Side-chain preferences of an antibody Fv modelled against an addiction module antitoxin

The target is an addiction module antitoxin, possibly a single domain of it, with the sequence: MTDQPFIQVEASATFNRNLRTLAKKYRSIRNDIQPVIEQLQQGELPGDQIPGVSYAIFKLRVRNSDAQKGKSGGYRLIYYVKTATGIILLTVYTKSEQVDIAAKDIQSIIAEYEQQTINDEERDI

Its binding site combines strands and loops, with polar groups beside hydrophobic ones. The binder is an antibody Fv whose heavy chain (HC) and light chain (LC) start as: VH: QVQLQESGPGLVKPSETLSLTCTVSGFSVSYGNLHWVRQAPGKGLEWLGVIDTEGSAFYNTPFTSRLTISVDTSKNQFSLKLSSVTAADTAVYYCARQQQFILDHWGQGTLVTVSS VL: EIVLTQSPDFQSVTPKEKVTITCRASQSVINFLHWYQQKPDQSPKLLIKHASTLVSGIPSRFSGSGSGTDFTLTINSLEAEDAATYYCQQGYSFPYTFGQGTKLEIK

Backbone model:
């Protein structure tokens, strides 16, 4: 693991939409998330593996530097270990907006990501 | 010193509920995912289920109707209840800790016999 | 669920020989494949994590290889204390699953 090339970290369309929405309210979100992206690129896998899905999915709490101090303002970042060198950021939300994420929602985000990949390959032909 | 230790009755009557506790030390039950695994005499390892750091549990398909895993943070323990047991549930039961995606520490196991 | 199939189920071996145990997954587990040794009346002991990383304190005669669906545990120059049952386990997705086990005995 530590002698591997950089891990490729991509984002799903859902992640990008949610990030843009949260950035309107929380201006520092990109700075708050950046250290997690760097951890993932180095091959670290922070957070807890989510049960109940057939994919290697992890949930990670990320500090929200724009939220009031307390228990309900932090971000939840969901990511998918797709290959040995490929990680997909699936979604991001705050605990106050969404207590948890259902397996059905994770499956839908992955399906959308896979369709976007197919469409991009067809355009490049 | 990370340690896990199973405890509970070694003998359970058929149709009753098997109840086990795993006491952990050297780490908090809130630290990561916690698992139960069993092994019938002379057989292989069978994964039963997991509880996450937020108290949500996921059970292997054959056990979804009978198995409950719960955590008691005040006692630094987590537990297993398996209802409606039969002789097929006779096994050594292990608790285990997940670090990232590895079961890195296991208890020593406790034999539970289901017999009249 | 991801089924792990080990081969062989049983092997009787002479000390100093090289032993190879295989584990095939029904779908890719990337490198989230781990190997355990279990001696009679003991809990499983982790030998190899992430397909190929030797756990601290495990003798260097043990090694692991593979990725995706096909994995191998190798014992170079078997010793008598290596008589045990060996299990592969995938940690890629829940439910976690184990191979059926490979029992090694000394001739």
């Amino acid at each position: 693991m530590t002698d591997q090339p950089f891990i490729q970290v991509e984002a799903s369309a859902t992640f990008n939409r949610n990030l843009r929405t949260l950035a309107k309210k929380y201006r520092s979100i990109r700075n708050d998330i950046q250290p997690v992206i760097e951890q993932l690129q180095q091959g670290e896998l922070p957070g807890d593996q989510i049960p109940g899905v057939s994919y290697a999915i992890f949930k990670l709490r990320v500090r929200n530097s724009d939220a009031q101090k307390g228990k309900s303002g932090g971000y939840r970042l969901i990511y998918y270990v797709k290959t040995a060198t490929g990680i997909i950021l699936l979604t991001v939300y705050t605990k106050s907006e969404q207590v948890d994420i259902a397996a059905k929602d994770i499956q839908s985000i992955i399906a959308e990501y896979e369709q976007q990949t197919i469409n991009d390959e067809e355009r490049d032909i | 010193q990370v340690q896990l230790q199973e405890s509970g009755p070694g003998l359970v009557k058929p149709s009753e509920t098997l109840s086990l506790t795993c006491t952990v030390s050297g780490f908090s039950v809130s630290y990561g995912n916690l698992h139960w695994v069993r092994q019938a005499p002379g057989k292989g390892l069978e994964w039963l289920g997991v509880i996450d750091t937020e108290g949500s549990a996921f059970y292997n398909t054959p056990f979804t109707s009978r198995l409950t895993i719960s955590v008691d943070t005040s006692k630094n323990q987590f537990s297993l209840k398996l209802s409606s047991v039969t002789a097929a549930d006779t096994a050594v039961y292990y608790c285990a800790r997940q670090q990232q995606f590895i079961l890195d520490h296991w208890g020593q196991g406790t034999l539970v016999t289901v017999s009249s | 669920e991801i089924v792990l199939t080990q081969s062989p189920d049983f092997q009787s071996v002479t000390p100093k020989e090289k032993v190879t145990i295989t584990c095939r997954a029904s779908q890719s587990v990337i490198n989230f494949l781990h190997w355990y040794q279990q001696k009679p009346d003991q809990s499983p002991k982790l030998l190899i994590k992430h397909a190929s990383t030797l756990v601290s304190g495990i003798p260097s005669r043990f090694s692991g290889s593979g990725s995706g669906t096909d994995f191998t545990l190798t014992i170079n120059s078997l010793e008598a204390e290596d008589a045990a049952t060996y299990y592969c386990q995938q940690g890629y997705s829940f439910p976690y699953t184990f191979g059926q086990g490979t029992k090694l005995e000394i001739k």

Numbering is sequential along each chain and follows no antibody scheme. Binder residues carry HC or LC, and residues without a chain label are the target's. All structures and binding outcomes here come from prediction, and none from measurement. Each mutant is built on, and compared with, the current lead, initially the starting design.

For the HC G32N and LC I30Y mutant, predicted affinity falls sharply. HC Gly32, in CDR-H1, only grazes the target's Asp48, while LC Ile30, in CDR-L1, rests against Thr83 and Ala84. Either larger replacement could crowd the interface, but the mutant cannot be placed reliably, so its contacts are unknown.

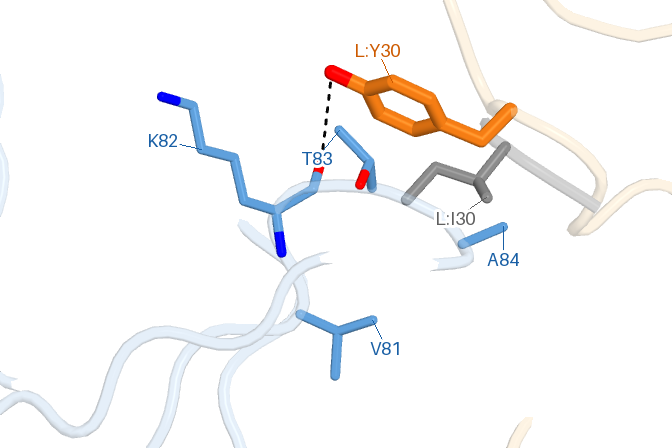
LC I30Y, with the old side chain in gray, the new one in orange and target residues Val81 to Ala84 in blue. Each close-up shows one of several predicted models, with close polar atoms joined by dashes; the text goes by what most predictions agree on, which may be fewer bonds.

HC G32S, HC Q98S and LC S93I render the binder less potent in predicted binding. In the current lead, HC Gln98 of CDR-H3 hydrogen-bonds to Gln49, and LC Ser93 of CDR-L3 lies against Ser54. Serine may be too short to replace the glutamine's bond, although the new pose is too uncertain to tell.

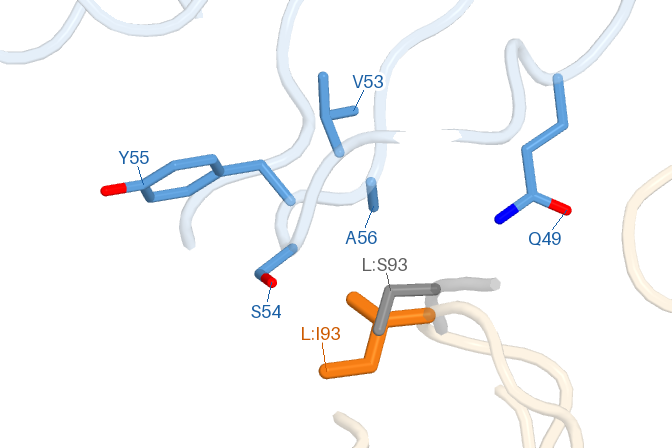
LC S93I with target Gln49, Ser54 and Tyr55.

The HC Q100G and LC I30L mutant is predicted to bind about equally well, and it is not retained. HC Gln100 in CDR-H3 merely brushes Leu45 and Gln49, as the glycine does Gln49 and Phe58. The leucine exchanges packing against Thr83 and Ala84 for faint contact with Val81 and Lys82, suggesting that neither original side chain is essential here.

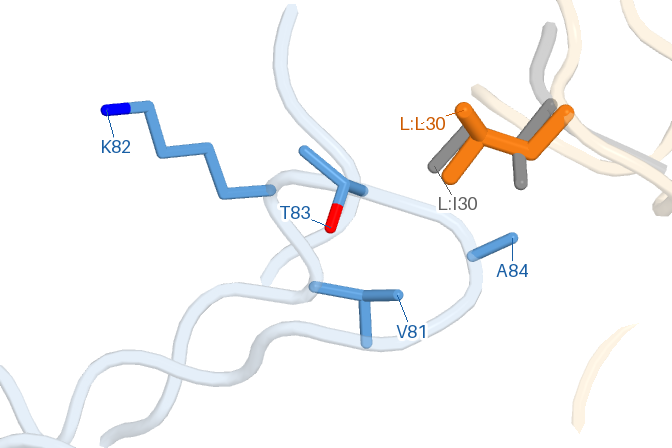
LC I30L with target residues Val81 to Ala84.

With HC F58L and HC Q100F, the modelled interface binds far worse. HC Phe58, in CDR-H2, covers the target's Pro51 and Gly52, a surface well suited to a flat ring. No dependable pose emerges, so losing that ring cannot be distinguished from adding a bulky one to CDR-H3.

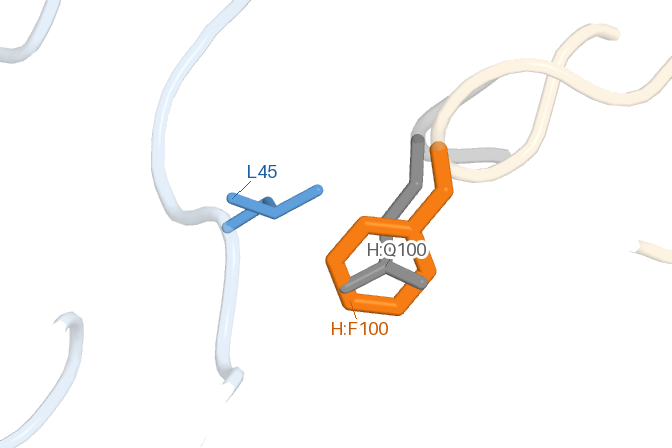
HC Q100F, overlaid on the earlier design's pose, with target Leu45.

For LC I30Y with LC Y92M, computed affinity drops steeply. LC Tyr92, in CDR-L3, leans on Tyr55 and Ala56 while its backbone hydrogen-bonds to Gln49. The mutant's contacts are unresolved, but the recurrence of LC I30Y suggests that a ring fits poorly beside Thr83 and Ala84.

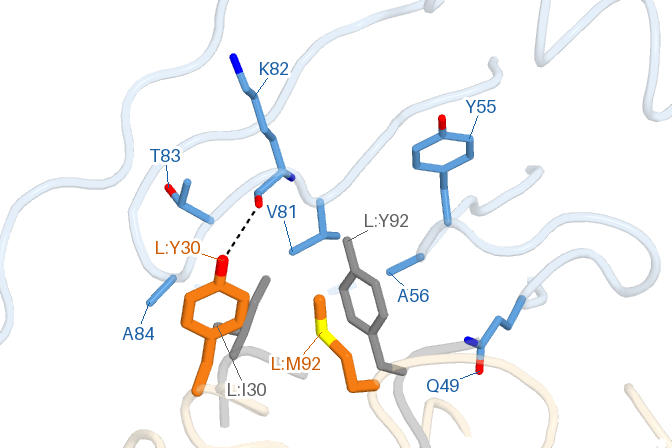
LC Y92M and LC I30Y with target Gln49, Tyr55, Ala56, Thr83 and Ala84.

LC Y92M and LC S93L make the binder far more potent in predicted binding, and this mutant becomes the current lead. LC Met92 keeps the backbone bond to Gln49 but gives up the tyrosine's packing, while LC Leu93 reaches Tyr55 as well as Ser54. LC Phe94 loses contact with Ile50. Leucine plausibly covers this target loop better than a small polar serine, though neither substitution is tested alone. The methionine is tolerated here, which adds to the suspicion of LC I30Y.

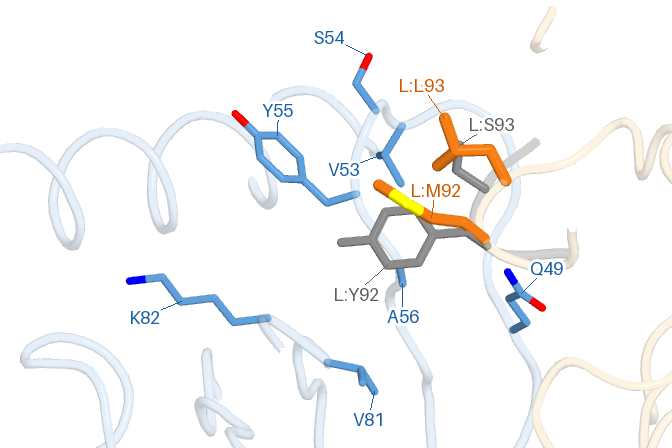
LC Y92M and LC S93L with target Gln49, Ser54, Tyr55 and Ala56.

The LC I30F and LC N31R mutant is expected to bind much worse. In the current lead's CDR-L1, LC Ile30 meets Thr83 and LC Asn31 skims Ala84. The mutant has no reliable placement, but its outcome again fits a poor tolerance of aromatic bulk at LC position 30.

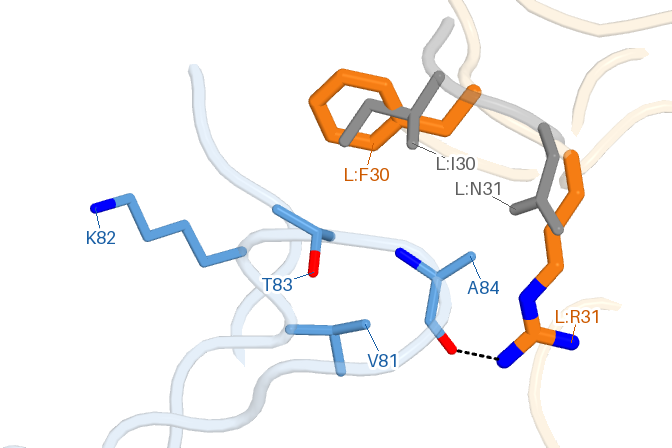
LC I30F and LC N31R with target residues Val81 to Ala84.

With HC N33D, HC F58G and LC I30F, the predicted interface binds far worse. HC Asn33, in CDR-H1, sits against Asp48 and hydrogen-bonds to the Gln49 backbone, so an aspartate would bring like charges together. Glycine also removes the ring over Pro51, and the suspect CDR-L1 aromatic returns. Without a trustworthy pose, all remain possible causes.

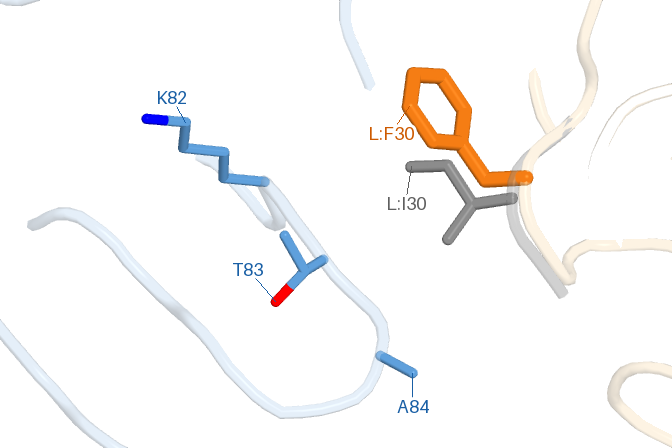
LC I30F, overlaid on the earlier design's pose, with target Lys82, Thr83 and Ala84.

For HC F101R with LC L93I, predicted affinity falls a long way. HC Phe101 of CDR-H3 nestles among Leu45, Gln49, Ala56, Phe58 and Val81, a largely hydrophobic patch where burying a charge should be costly. Isoleucine branches nearer the backbone than leucine and may also fit Ser54 and Tyr55 less well. The new contacts cannot be assigned.

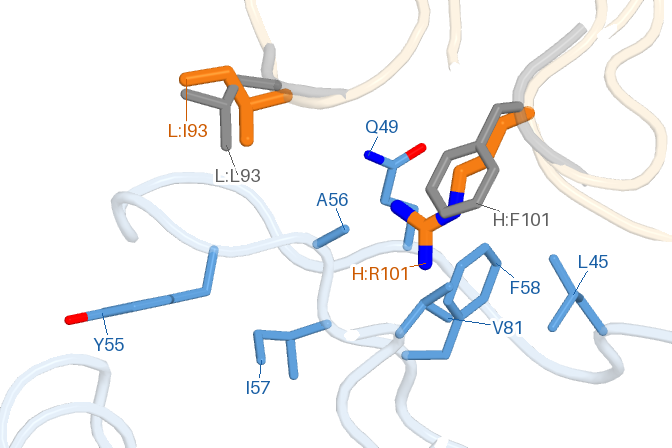
HC F101R and LC L93I, overlaid on the earlier design's pose, with target Leu45, Tyr55, Phe58 and Val81.

HC N33D, HC F58G and LC F32E leave the binder far less potent in modelled binding. LC Phe32, in CDR-L1, contacts Val81, which offers a carboxylate no polar partner. The HC substitutions again put an acid near Asp48 and uncover Pro51. No convincing complex is predicted, and these liabilities cannot be separated.

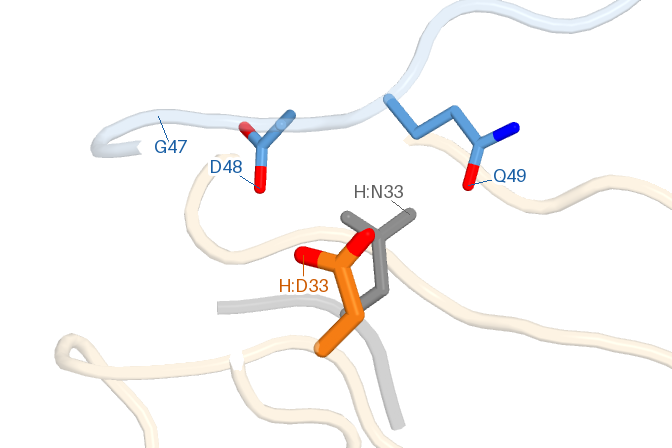
HC N33D, overlaid on the earlier design's pose, with target Gly47, Asp48 and Gln49.

The HC F58G and LC M92L mutant is predicted to bind worse. Glycine hardly reaches Pro51, although HC Val50 now meets it. LC Leu92 keeps the backbone bond to Gln49 and, like LC Leu93, gains contact with Ala56. However, LC Gly91 loses its backbone bond to Gln49, and HC Glu54 approaches the like-charged Asp100. The added packing apparently fails to offset these changes and the missing ring.

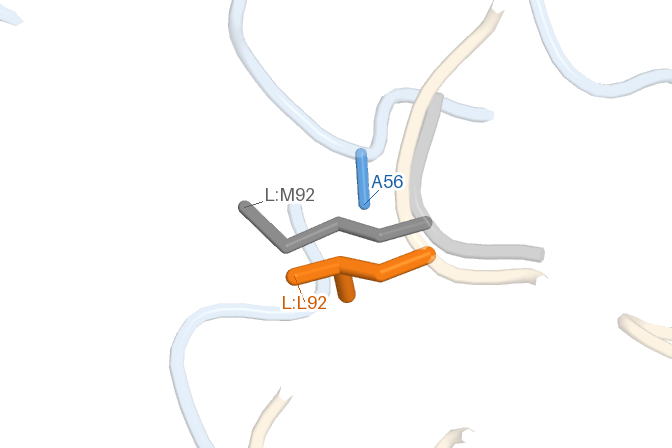
LC M92L with target Ala56.

With HC T53I and LC G91T, the computed interface binds much worse. HC Thr53, in CDR-H2, hydrogen-bonds to Asp48 and Arg61, whereas isoleucine touches both without bonding. In CDR-L3, LC Thr91 preserves the glycine's backbone bond to Gln49. Elsewhere, HC Gln100 loses a bond to the Gly43 backbone. Lost polar contacts are a plausible cause, though strain from replacing glycine is also possible.

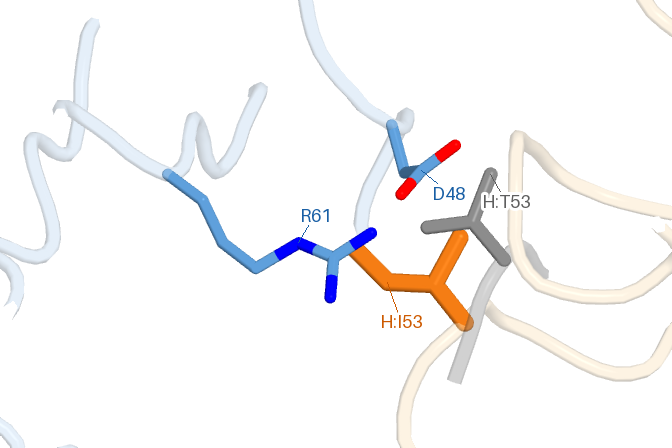
HC T53I with target Asp48 and Arg61.

For HC E54D, HC F101Y and LC F94R together, expected affinity declines sharply. HC Glu54 of CDR-H2 forms salt bridges with Lys59, Arg61 and Arg76, which the shorter aspartate may not reach. Tyrosine brings a hydroxyl to the hydrophobic patch, and arginine replaces a CDR-L3 ring lying against Gln49 and Pro51. The mutant's pose is too doubtful to decide among these explanations.

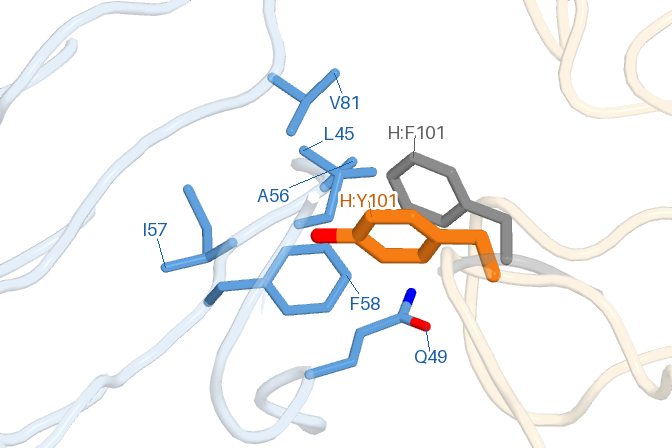
HC F101Y, overlaid on the earlier design's pose, with target Leu45, Gln49, Phe58 and Val81.

HC F101N, LC N31R and LC Y96W render the binder more potent in predicted binding, and all three pass into the current lead. HC Asn101 retains only Gln49 and Phe58 among the phenylalanine's partners. LC Arg31 makes no lasting target contact, and LC Trp96 in CDR-L3 hydrogen-bonds to Gln49 as the tyrosine did. In CDR-H2, HC Val50 gains contact with Pro51, HC Phe58 reaches Gly52, and HC Glu54 pairs with Lys95. HC Asp52 leaves the like-charged Asp48, while HC Thr53 loses its backbone bond to that residue. The gain may reflect this resettling, but no single substitution can be credited.

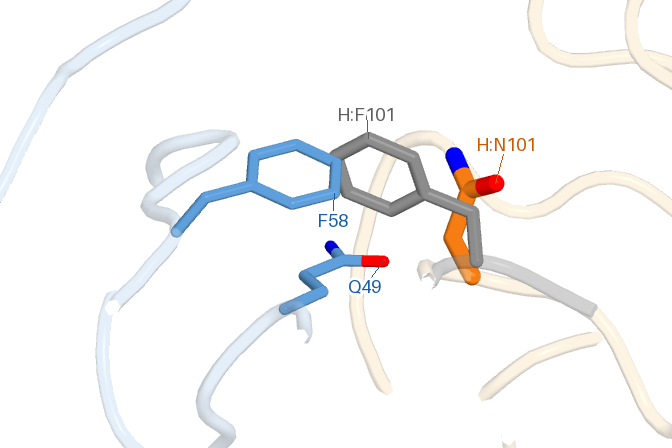
HC F101N with target Gln49 and Phe58, the earlier binder overlaid on the new pose.

The HC E54D, LC I30F and LC G91S mutant is predicted to bind far worse. It shortens the acid that pairs with Lys95, puts a ring beside Thr83 and Ala84, and adds a side chain where glycine skims Gln49. Its own contacts are undetermined, but each substitution echoes an earlier unfavorable mutant.

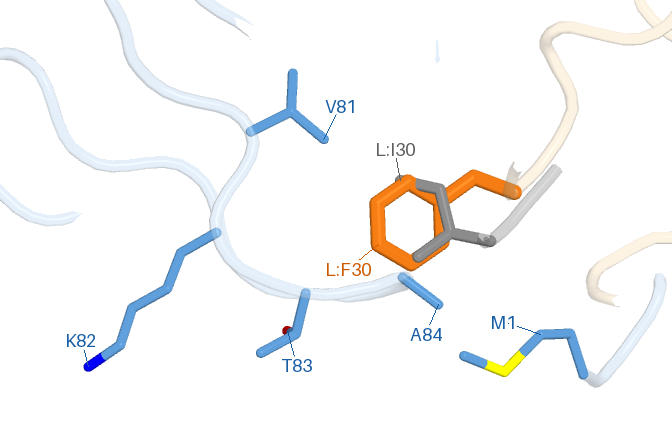
LC I30F with target Met1 and Val81 to Ala84.

With HC T53E, HC F58N and LC M92T, the modelled interface binds much worse. HC Glu53 forms salt bridges with Lys59 and Arg61, where threonine only grazes Arg61. However, HC Asn58 scarcely meets Pro51 and Gly52, LC Thr92 keeps its backbone bond to Gln49 but loses Ala56, and LC Trp96 no longer bonds to Gln49. The new charge pairs seem unable to repay these losses.

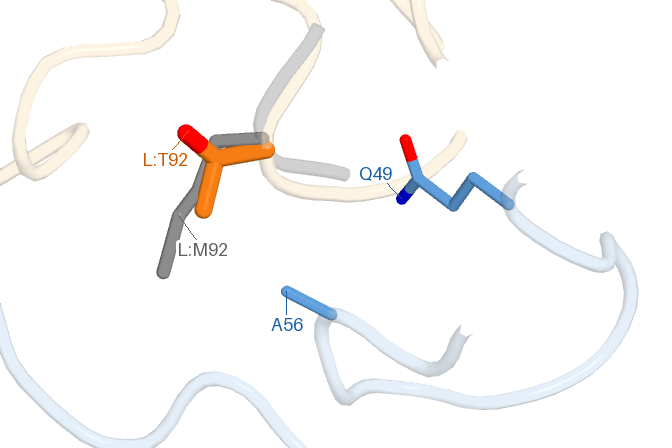
LC M92T with target Gln49 and Ala56.

The best design overall carries HC F101N with LC N31R, LC Y92M, LC S93L and LC Y96W. Its interface is confidently modelled, and it is predicted to bind far better than the starting design. Its sequence is: VH: QVQLQESGPGLVKPSETLSLTCTVSGFSVSYGNLHWVRQAPGKGLEWLGVIDTEGSAFYNTPFTSRLTISVDTSKNQFSLKLSSVTAADTAVYYCARQQQNILDHWGQGTLVTVSS VL: EIVLTQSPDFQSVTPKEKVTITCRASQSVIRFLHWYQQKPDQSPKLLIKHASTLVSGIPSRFSGSGSGTDFTLTINSLEAEDAATYYCQQGMLFPWTFGQGTKLEIK

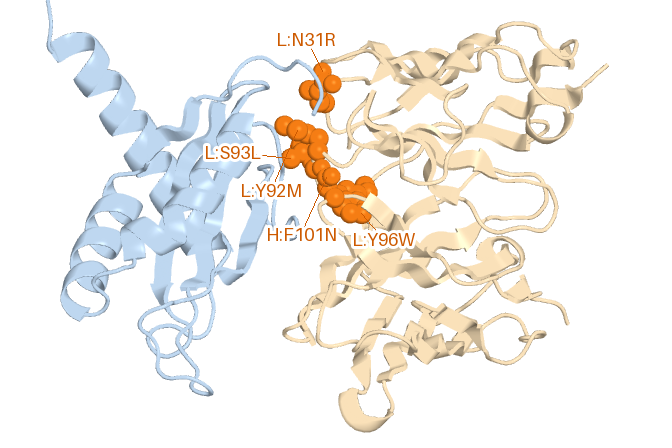
The final complex, with the target in pale blue, the binder in pale orange and side chains that differ from the start as orange spheres.

The predictions favor a binder that surrounds the target's Gln49 with hydrogen bonds, supplied here by HC Asn33, HC Gln98, LC Trp96 and the backbones of HC Gln100 and LC Met92. Around this center they favor nonpolar cover: aromatic HC Phe58 and LC Phe94 at Pro51, LC Phe32 against Leu45, Phe58 and Val81, and flexible LC Met92 with LC Leu93 along Ser54 to Ala56. LC position 30 suits an aliphatic side chain, and HC position 101 accepts phenylalanine or, with its accompanying substitutions, a small neutral asparagine. HC Thr53 and HC Glu54 suit the target's charged edge, and LC position 91 is best left as glycine.

The predictions disfavor aromatics at LC position 30, loss of the ring at HC position 58, acids at HC position 33 or LC position 32, a shorter acid at HC position 54, and arginine or tyrosine at HC position 101. Each of these cautions is inferred from substitutions made in combination.